# Editing a minibinder against perlucin

A tryptophan on a strand of perlucin, a shell protein of abalone (Haliotis), was the landmark of this binding site. Nearby lay a helix bearing two tyrosines and a loop presenting a threonine and an isoleucine.

Target sequence: GCPLGFHQNRRSCYWFSTIKSSFAEAAGYCRYLESHLAIISNKDEDSFIRGYATRLGEAFNYWLGASDLNIEGRWLWEGQRRMNYTNWSPGQPDNAGGIEHCLELRRDLGNYLWNDYQCQKPSHFICEKERIPYTNSLHANLQQRDSLHANLQQR

Starting binder: MRREDLIFLFPHYLIQLIVFIRYMYFRIRQARRGGRRLSREELRELGRILREQVRDVRRDARRLR

In silico complex, binder last:
């Protein structure tokens, strides 16, 4: 399952922040939650995130875990991961004023389509972490019990 | 705001306030372990966020009564 305050979609857990911060502070907060800024890899994930953001209804924008801070115009997810799926608002990213290097979802752009934005500006943010399958935890516990039981029977 | 929306949103805000308070303690503890203290500006920003979160929870609590 997902920890308290995270919301499950398939194999991931998502935290939709109620606070606003810079991109860097948001990344740090996600790390505190043993997570990372969200990475949107496909349409199903995108639909979940946009639908949930709409249901909450109070955030103008959310940071995601991508920037072009290393090389201008080269947008990468955290860990230098390539973007295969994208959902940029038409005409974006445009690097307005030469200072927009972080990825955000914007409510007024097609209901949370992607936009580039100034990394120091405050925004809500979304953290993501891998869901810990209950089956793996149960399986590990059962293996430990079975091993103990087998040893007792042999003696 | 609809009653249904408040029932959904209030736990959301409450949980995140509690987690943010724990984060504040973590930040203070982490800095001390590194032999330093949070700057005045860092403390001021954390305090501002805390006050905003408390206002949001109070607002939603009043609406549910």
């Amino acid at each position: 399952g997902c920890p308290l305050g995270f919301h499950q979609n398939r194999r991931s857990c998502y935290w939709f922040s109620t606070i606003k911060s810079s991109f860097a502070e948001a990344a740090g907060y996600c790390r505190y939650l043993e997570s990372h800024l969200a990475i949107i890899s496909n349409k199903d994930e995108d639909s979940f995130i946009r639908g949930y953001a709409t249901r909450l209804g109070e955030a103008f924008n959310y940071w995601l875990g991508a920037s072009d801070l290393n090389i201008e115009g080269r947008w990468l997810w955290e860990g230098q991961r390539r973007m295969n799926y994208t959902n940029w608002s038409p005409g974006q990213p445009d690097n307005a004023g030469g200072i927009e290097h972080c990825l955000e979802l914007r409510r007024d752009l097609g209901n949370y389509l992607w936009n580039d934005y100034q990394c120091q500006k405050p925004s809500h943010f979304i953290c993501e972490k891998e869901r810990i399958p209950y089956t793996n935890s149960l399986h590990a516990n059962l293996q430990q019990r079975d091993s103990l039981h087998a040893n007792l029977q042999q003696r | 705001m609809r009653r249904e929306d408040l029932i959904f949103l209030f736990p959301h805000y409450l949980i995140q306030l509690i987690v943010f308070i724990r984060y504040m303690y973590f930040r203070i503890r982490q800095a001390r372990r590194g032999g330093r203290r949070l700057s005045r500006e860092e403390l001021r920003e954390l305090g501002r966020i805390l006050r905003e979160q408390v206002r949001d929870v109070r607002r939603d609590a009043r609406r549910l009564r």

The binder had 65 residues and two helices, with helix 1 making most of the contacts. Each variant was made from the current lead, the best design up to that point. All structures and binding outcomes here were computed, and none was measured in an experiment.

Variant 1. Y23D replaced a helix 1 tyrosine that rested against target Y29 and Y32. The result was far less likely to bind, by the model, and could not be placed reliably on the target. A short, charged aspartate was probably a poor substitute for a ring beside two aromatic side chains.

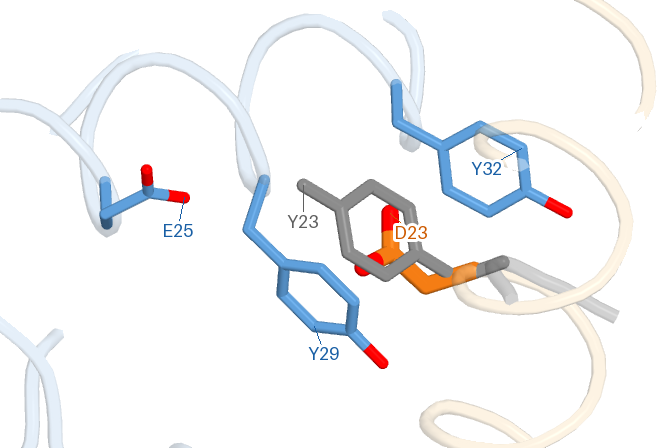
Y23D overlaid on the earlier pose, with the old side chain in gray, the new one in orange and target E25, Y29 and Y32 in blue. Dashes in these pictures mark polar contacts in a single prediction; the discussion ignores those that don't recur across predictions.

Variant 2. M1H changed the binder's first residue, which grazed target E58, and Q53L changed a helix 2 glutamine that hydrogen-bonded to target T18 and lay against T18 and I19. The pair was predicted to diminish binding sharply. H1 made no lasting contact, L53 kept only target I19, and binder F8 and H12 lost some packing, although binder Y23 gained contacts. Leucine's inability to form the side-chain hydrogen bond may have mattered, but the edits were not tested separately.

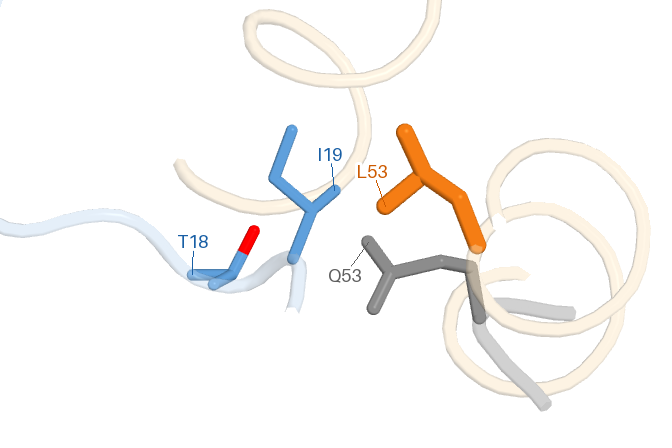
Q53L beside target T18 and I19.

Variant 3. Y13L and F26L exchanged two helix 1 rings for leucines. Y13 had touched target T18 and hydrogen-bonded to target E58, while F26 had leaned on target Y32. This was a much poorer predicted binder, with no dependable bound arrangement. The loss of either ring, or both, could have been responsible.

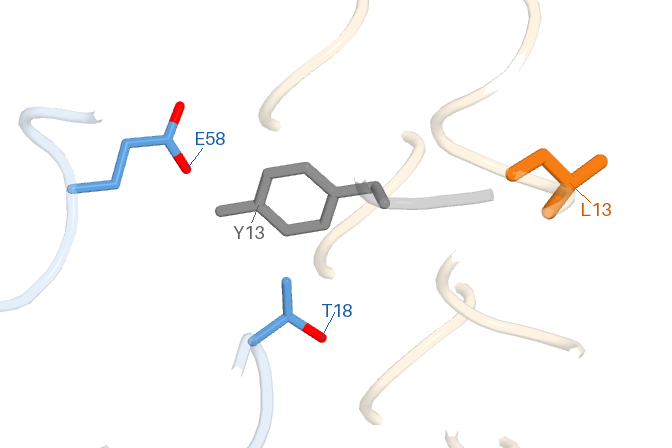
Y13L overlaid on the earlier pose, near target T18 and E58.

Variant 4. Q16N shortened a helix 1 glutamine that contacted target W15, S17 and T18, with hydrogen bonds to the target's F16 backbone and to T18. Alongside it, D56K reversed the charge of a helix 2 residue with no stable contact. The variant was expected to be a stronger binder and became the current lead, carrying both edits forward. N16 still met target W15 and bonded to the T18 backbone, and K56 brushed T18. Binder I15 gained contact with target W15, while binder R27 lost its salt bridge to target E25. The shorter amide may have seated the helix better, or lysine may have suited the vicinity of acidic target E58.

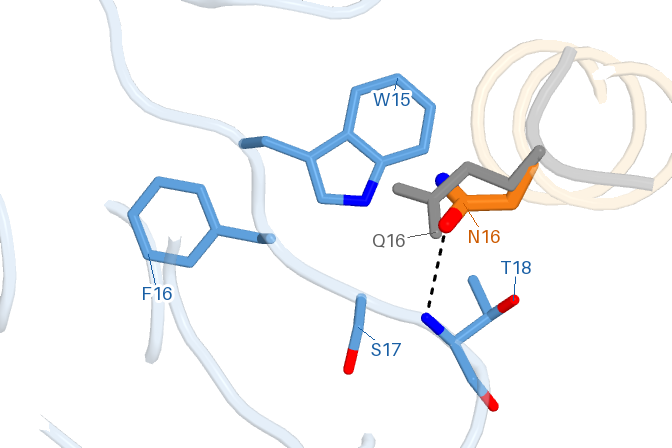
Q16N with target W15, F16, S17 and T18.

Variant 5. N16Y and V19N altered two helix 1 residues that lay against target W15, the first also bonding to the target's T18 backbone. By the model, binding became far less likely. The binder shifted: Y16 reached target F6, W15, L33 and the L4 backbone, N19 made only glancing contacts, and binder F8 left target Y52, R55 and L56. Added bulk at position 16 and added polarity at 19 could each have disturbed the fit around the tryptophan.

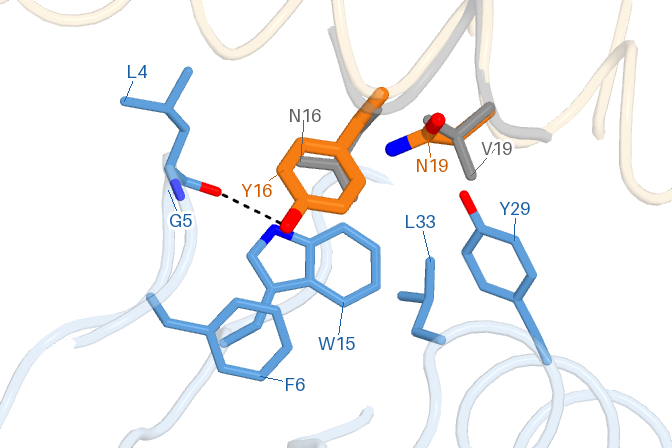
N16Y and V19N near target L4, F6, W15, Y29 and L33, with the old binder overlaid on the new pose.

Variant 6. R22V replaced a helix 1 arginine that only skimmed target Y32. It gave a poorer predicted binder. Valine skimmed the same residue, so the contacts did not explain the decline. One possibility is that valine, which branches close to the backbone, supported this stretch of helix less well.

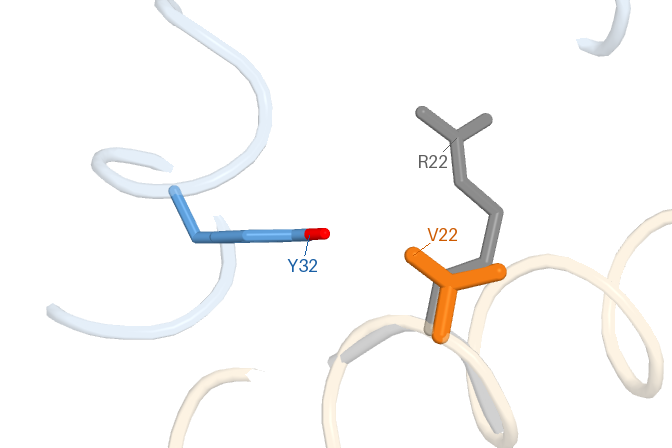
R22V beside target Y32.

Variant 7. I15M changed a helix 1 residue touching target L4 and W15, and N16Q restored glutamine next to target W15 and T18. The model expected a weaker binder than the current lead. M15 added target G5 and Q16 recovered its original hydrogen bonds, but binder F8 lost its hold on target Y52, R55 and L56. The longer side chains may have made local contacts at the expense of packing farther along the helix, though neither could be blamed alone.

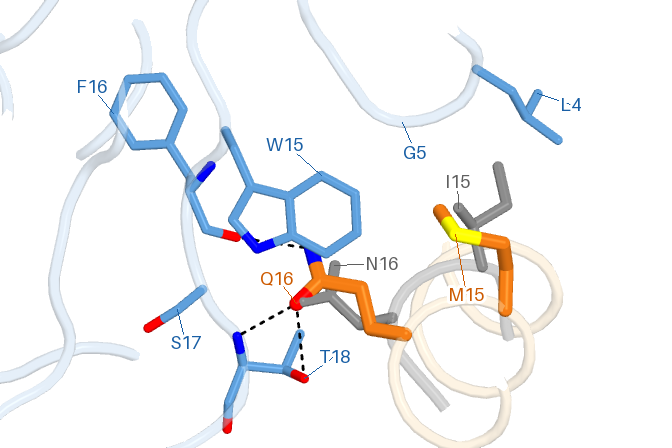
I15M and N16Q with target L4, G5, W15, F16, S17 and T18.

Variant 8. L9M edited a helix 1 leucine that sat against target L56. Predicted binding was essentially unchanged, and the current lead stayed. Methionine met the same residue, suggesting that either hydrophobic side chain could cover this spot.

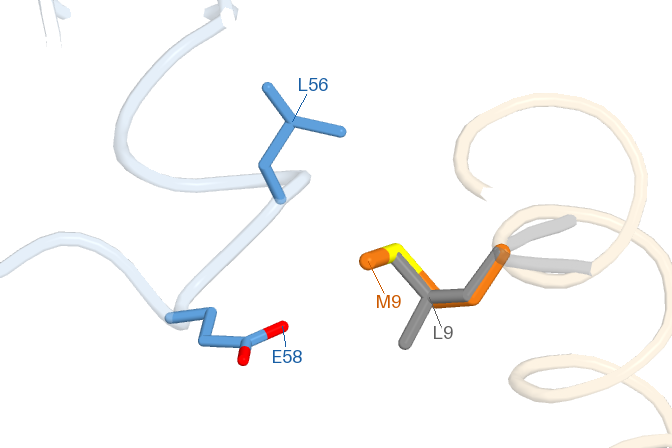
L9M near target L56 and E58.

Variant 9. Y13V removed the helix 1 ring that lay against target T18 and E58 and hydrogen-bonded to the latter. The variant was about as likely to bind, by the model, and was not kept. V13 scarcely reached either residue, binder N16 gained target S17, and binder D60 came near the like charge of target E58. The tyrosine's contacts were apparently dispensable.

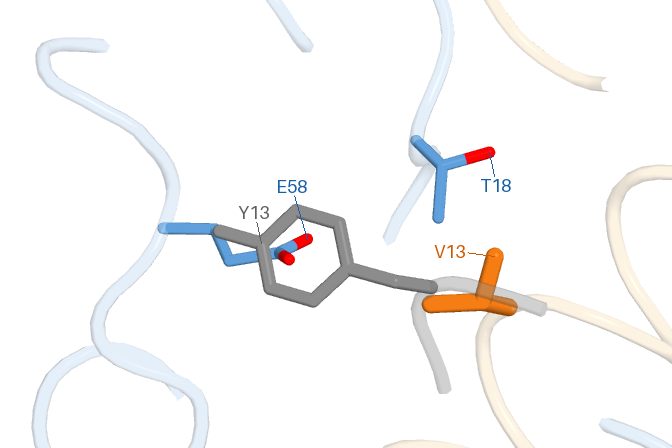
Y13V beside target T18 and E58.

Variant 10. I49T put threonine in place of a helix 2 isoleucine that touched target I19. The model expected a comparable binder, so isoleucine remained. T49 preserved the contact, probably because threonine is also branched and still offers a methyl group for packing.

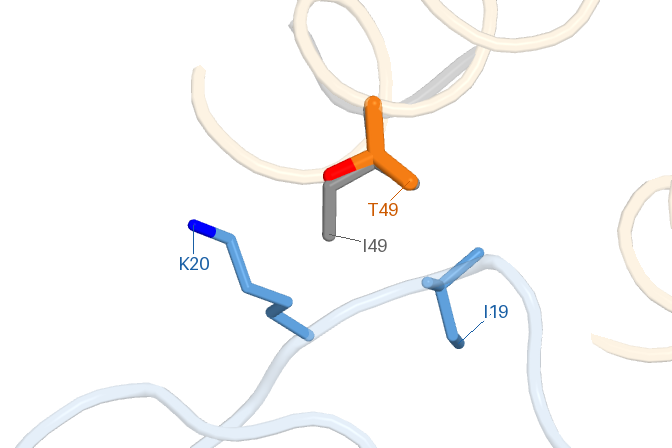
I49T with target I19 and K20.

Variant 11. Y13E replaced the helix 1 partner of target T18 and E58, and K56E replaced the helix 2 lysine that brushed T18. Together they were predicted to diminish binding greatly, and no reliable placement emerged. Two new negative charges in the neighborhood of target E58 plausibly caused repulsion, although the share of each was unknown.

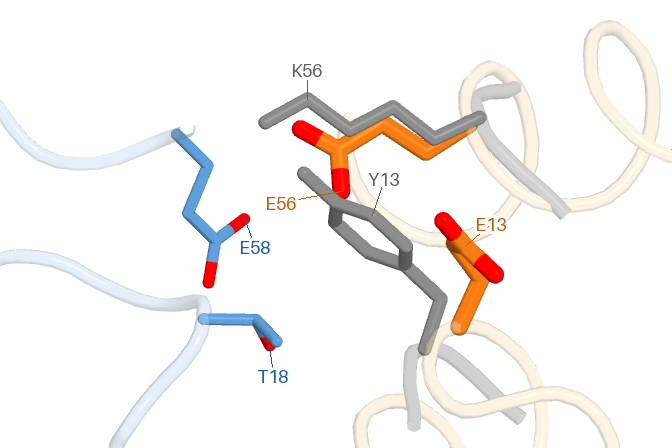
Y13E and K56E overlaid on the earlier pose, near target T18 and E58.

Variant 12. Y23I placed a branched hydrophobic residue where the helix 1 tyrosine met target Y29 and Y32. A much weaker binder was expected. The binder moved, bringing I23 against target W15 and L33 as well as both tyrosines, while binder I15 lost target W15 and binder F20 lost target Y29. Taken with Y23D, this suggested that the position needed tyrosine's size and flat ring, and that hydrophobicity alone was insufficient.

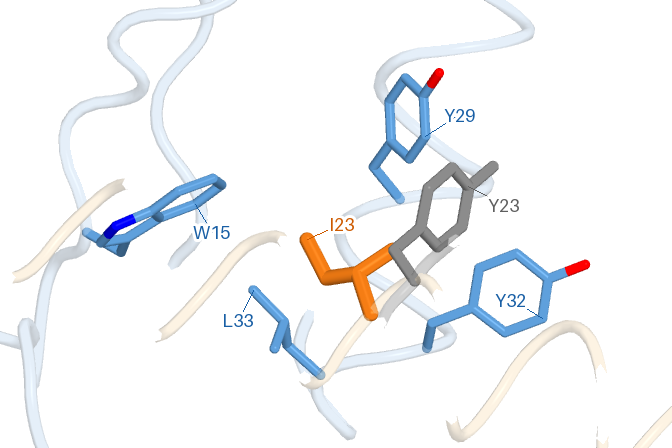
Y23I among target W15, Y29, Y32 and L33.

Variant 13. R22Q changed the helix 1 arginine at the edge of target Y32. It made little difference to predicted binding and was not carried forward. Glutamine touched that tyrosine just as lightly. Set beside R22V, the result implied that a long, polar, helix-friendly side chain mattered more here than a positive charge.

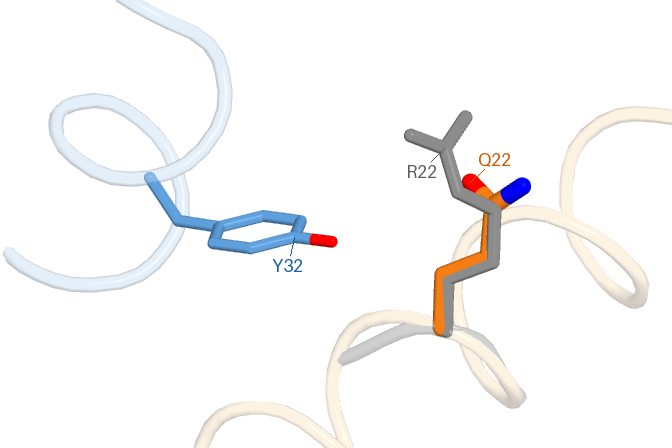
R22Q near target Y32, with the old binder overlaid on the new pose.

Variant 14. F26L, this time alone, replaced the helix 1 phenylalanine resting on target Y32. The model rated it far less likely to bind. L26 still touched that tyrosine, while binder I15 lost target W15 and binder N16 and V19 picked up other contacts. Leucine probably could not reproduce the packing of one aromatic ring against another. This edit might also have accounted for the outcome of variant 3.

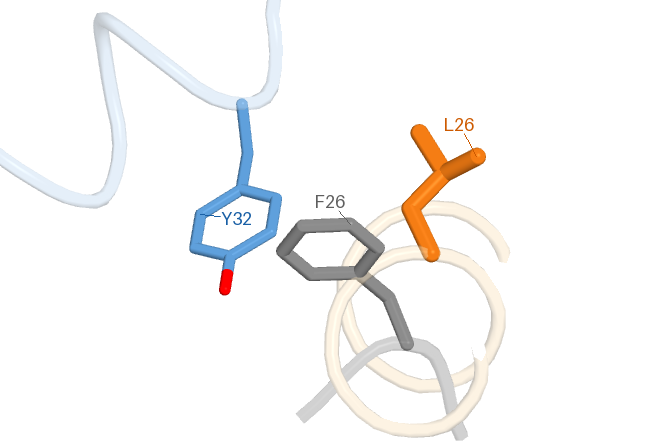
F26L beside target Y32.

Variant 15. I49Q and Q53Y changed two helix 2 residues that touched target I19, with Q53 also hydrogen-bonding to the backbone and side chain of target T18. The outcome was a far poorer predicted binder. In a shifted arrangement, Q49 bonded to the target's K20 backbone, Y53 met target T18 without hydrogen bonds, and binder F8 and H12 lost packing. As in variant 2, losing the glutamine's bonds was a plausible cause, but a second edit again left this uncertain.

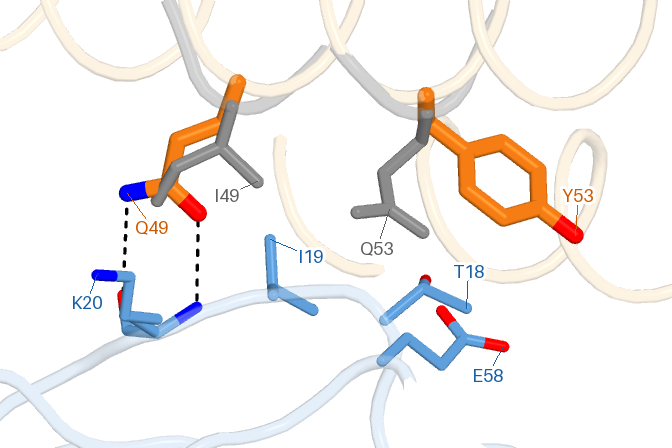
I49Q and Q53Y near target T18, I19, K20 and E58, with the old binder overlaid on the new pose.

Variant 16. F20Y added a hydroxyl to a helix 1 residue that lay against target I19 and Y29 and made a backbone hydrogen bond to Y29. Predicted binding held roughly level, leaving the current lead in place. Y20 lacked the hydrogen bond but kept both packing partners, so the shared ring was probably the useful feature.

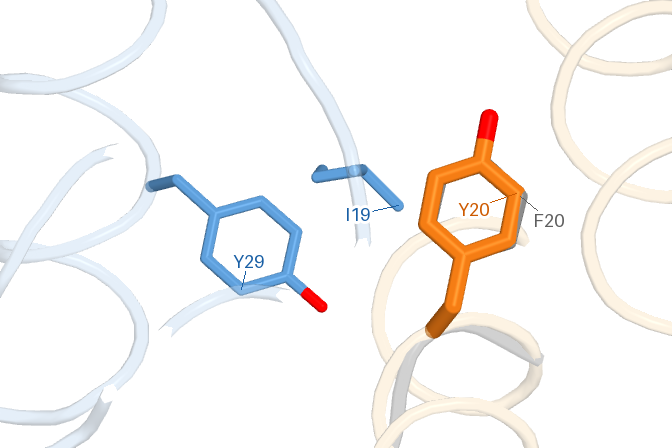
F20Y near target I19 and Y29, with the old binder overlaid on the new pose.

Variant 17. Y13H substituted a smaller ring for the helix 1 tyrosine that touched target T18 and bonded to target E58. The edit was predicted to boost binding, and this variant became the current lead. H13 gave up T18 but kept the packing and hydrogen bond with E58, and binder K56 gained a hydrogen bond to the target's T18 backbone. Histidine may have satisfied the glutamate while leaving the lysine room to reach the loop. Room alone seemed insufficient, since valine had brought no gain.

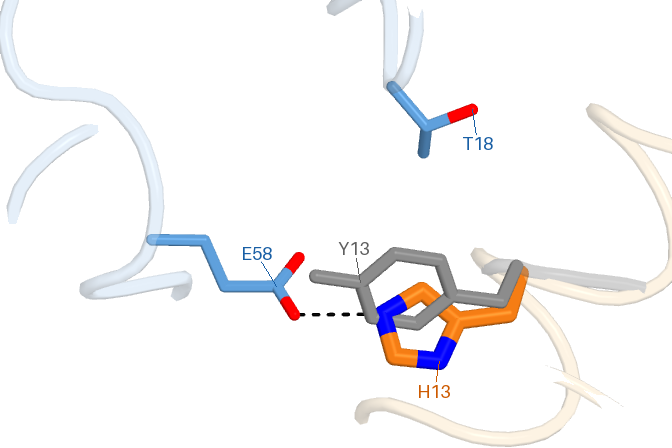
Y13H beside target T18 and E58.

The best design overall was variant 17, which combined Y13H, Q16N and D56K. It was a better predicted binder than the starting design, and its interface was modelled with confidence.

Final binder: MRREDLIFLFPHHLINLIVFIRYMYFRIRQARRGGRRLSREELRELGRILREQVRKVRRDARRLR

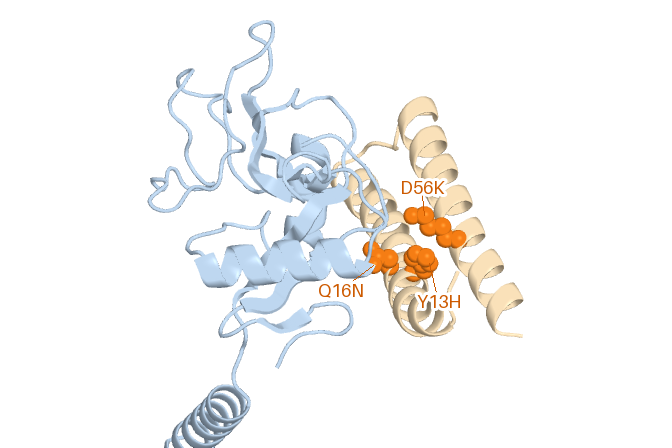
The final complex, with the target in pale blue, the binder in pale orange and the side chains from Y13H, Q16N and D56K as orange spheres.

The predictions favored aromatic side chains facing the target's tyrosine-bearing helix: binder Y23 against target Y29 and Y32, and binder F26 against Y32. Single edits gave the clearest evidence for these two rings, while binder position 20 accepted phenylalanine or tyrosine. Around target W15, the favored set was compact, with hydrophobic binder I15 and V19 and the short amide of N16. Binder F8, H12 and either leucine or methionine at position 9 covered target L56, and several poorer predicted binders had lost F8 contacts.

Near target T18 and E58, the predictions favored hydrogen-bond donors, namely binder H13, N16, Q53 and K56, although the last three were only ever edited in pairs. Binder position 49 tolerated isoleucine or threonine, and position 22 arginine or glutamine. The changes to avoid, by the model, were loss of the ring at binder position 23 or 26 and valine at 22. Paired edits also argued against acids at 13 and 56, larger side chains at 15 and 16, a polar residue at 19, and replacing the glutamine at 53.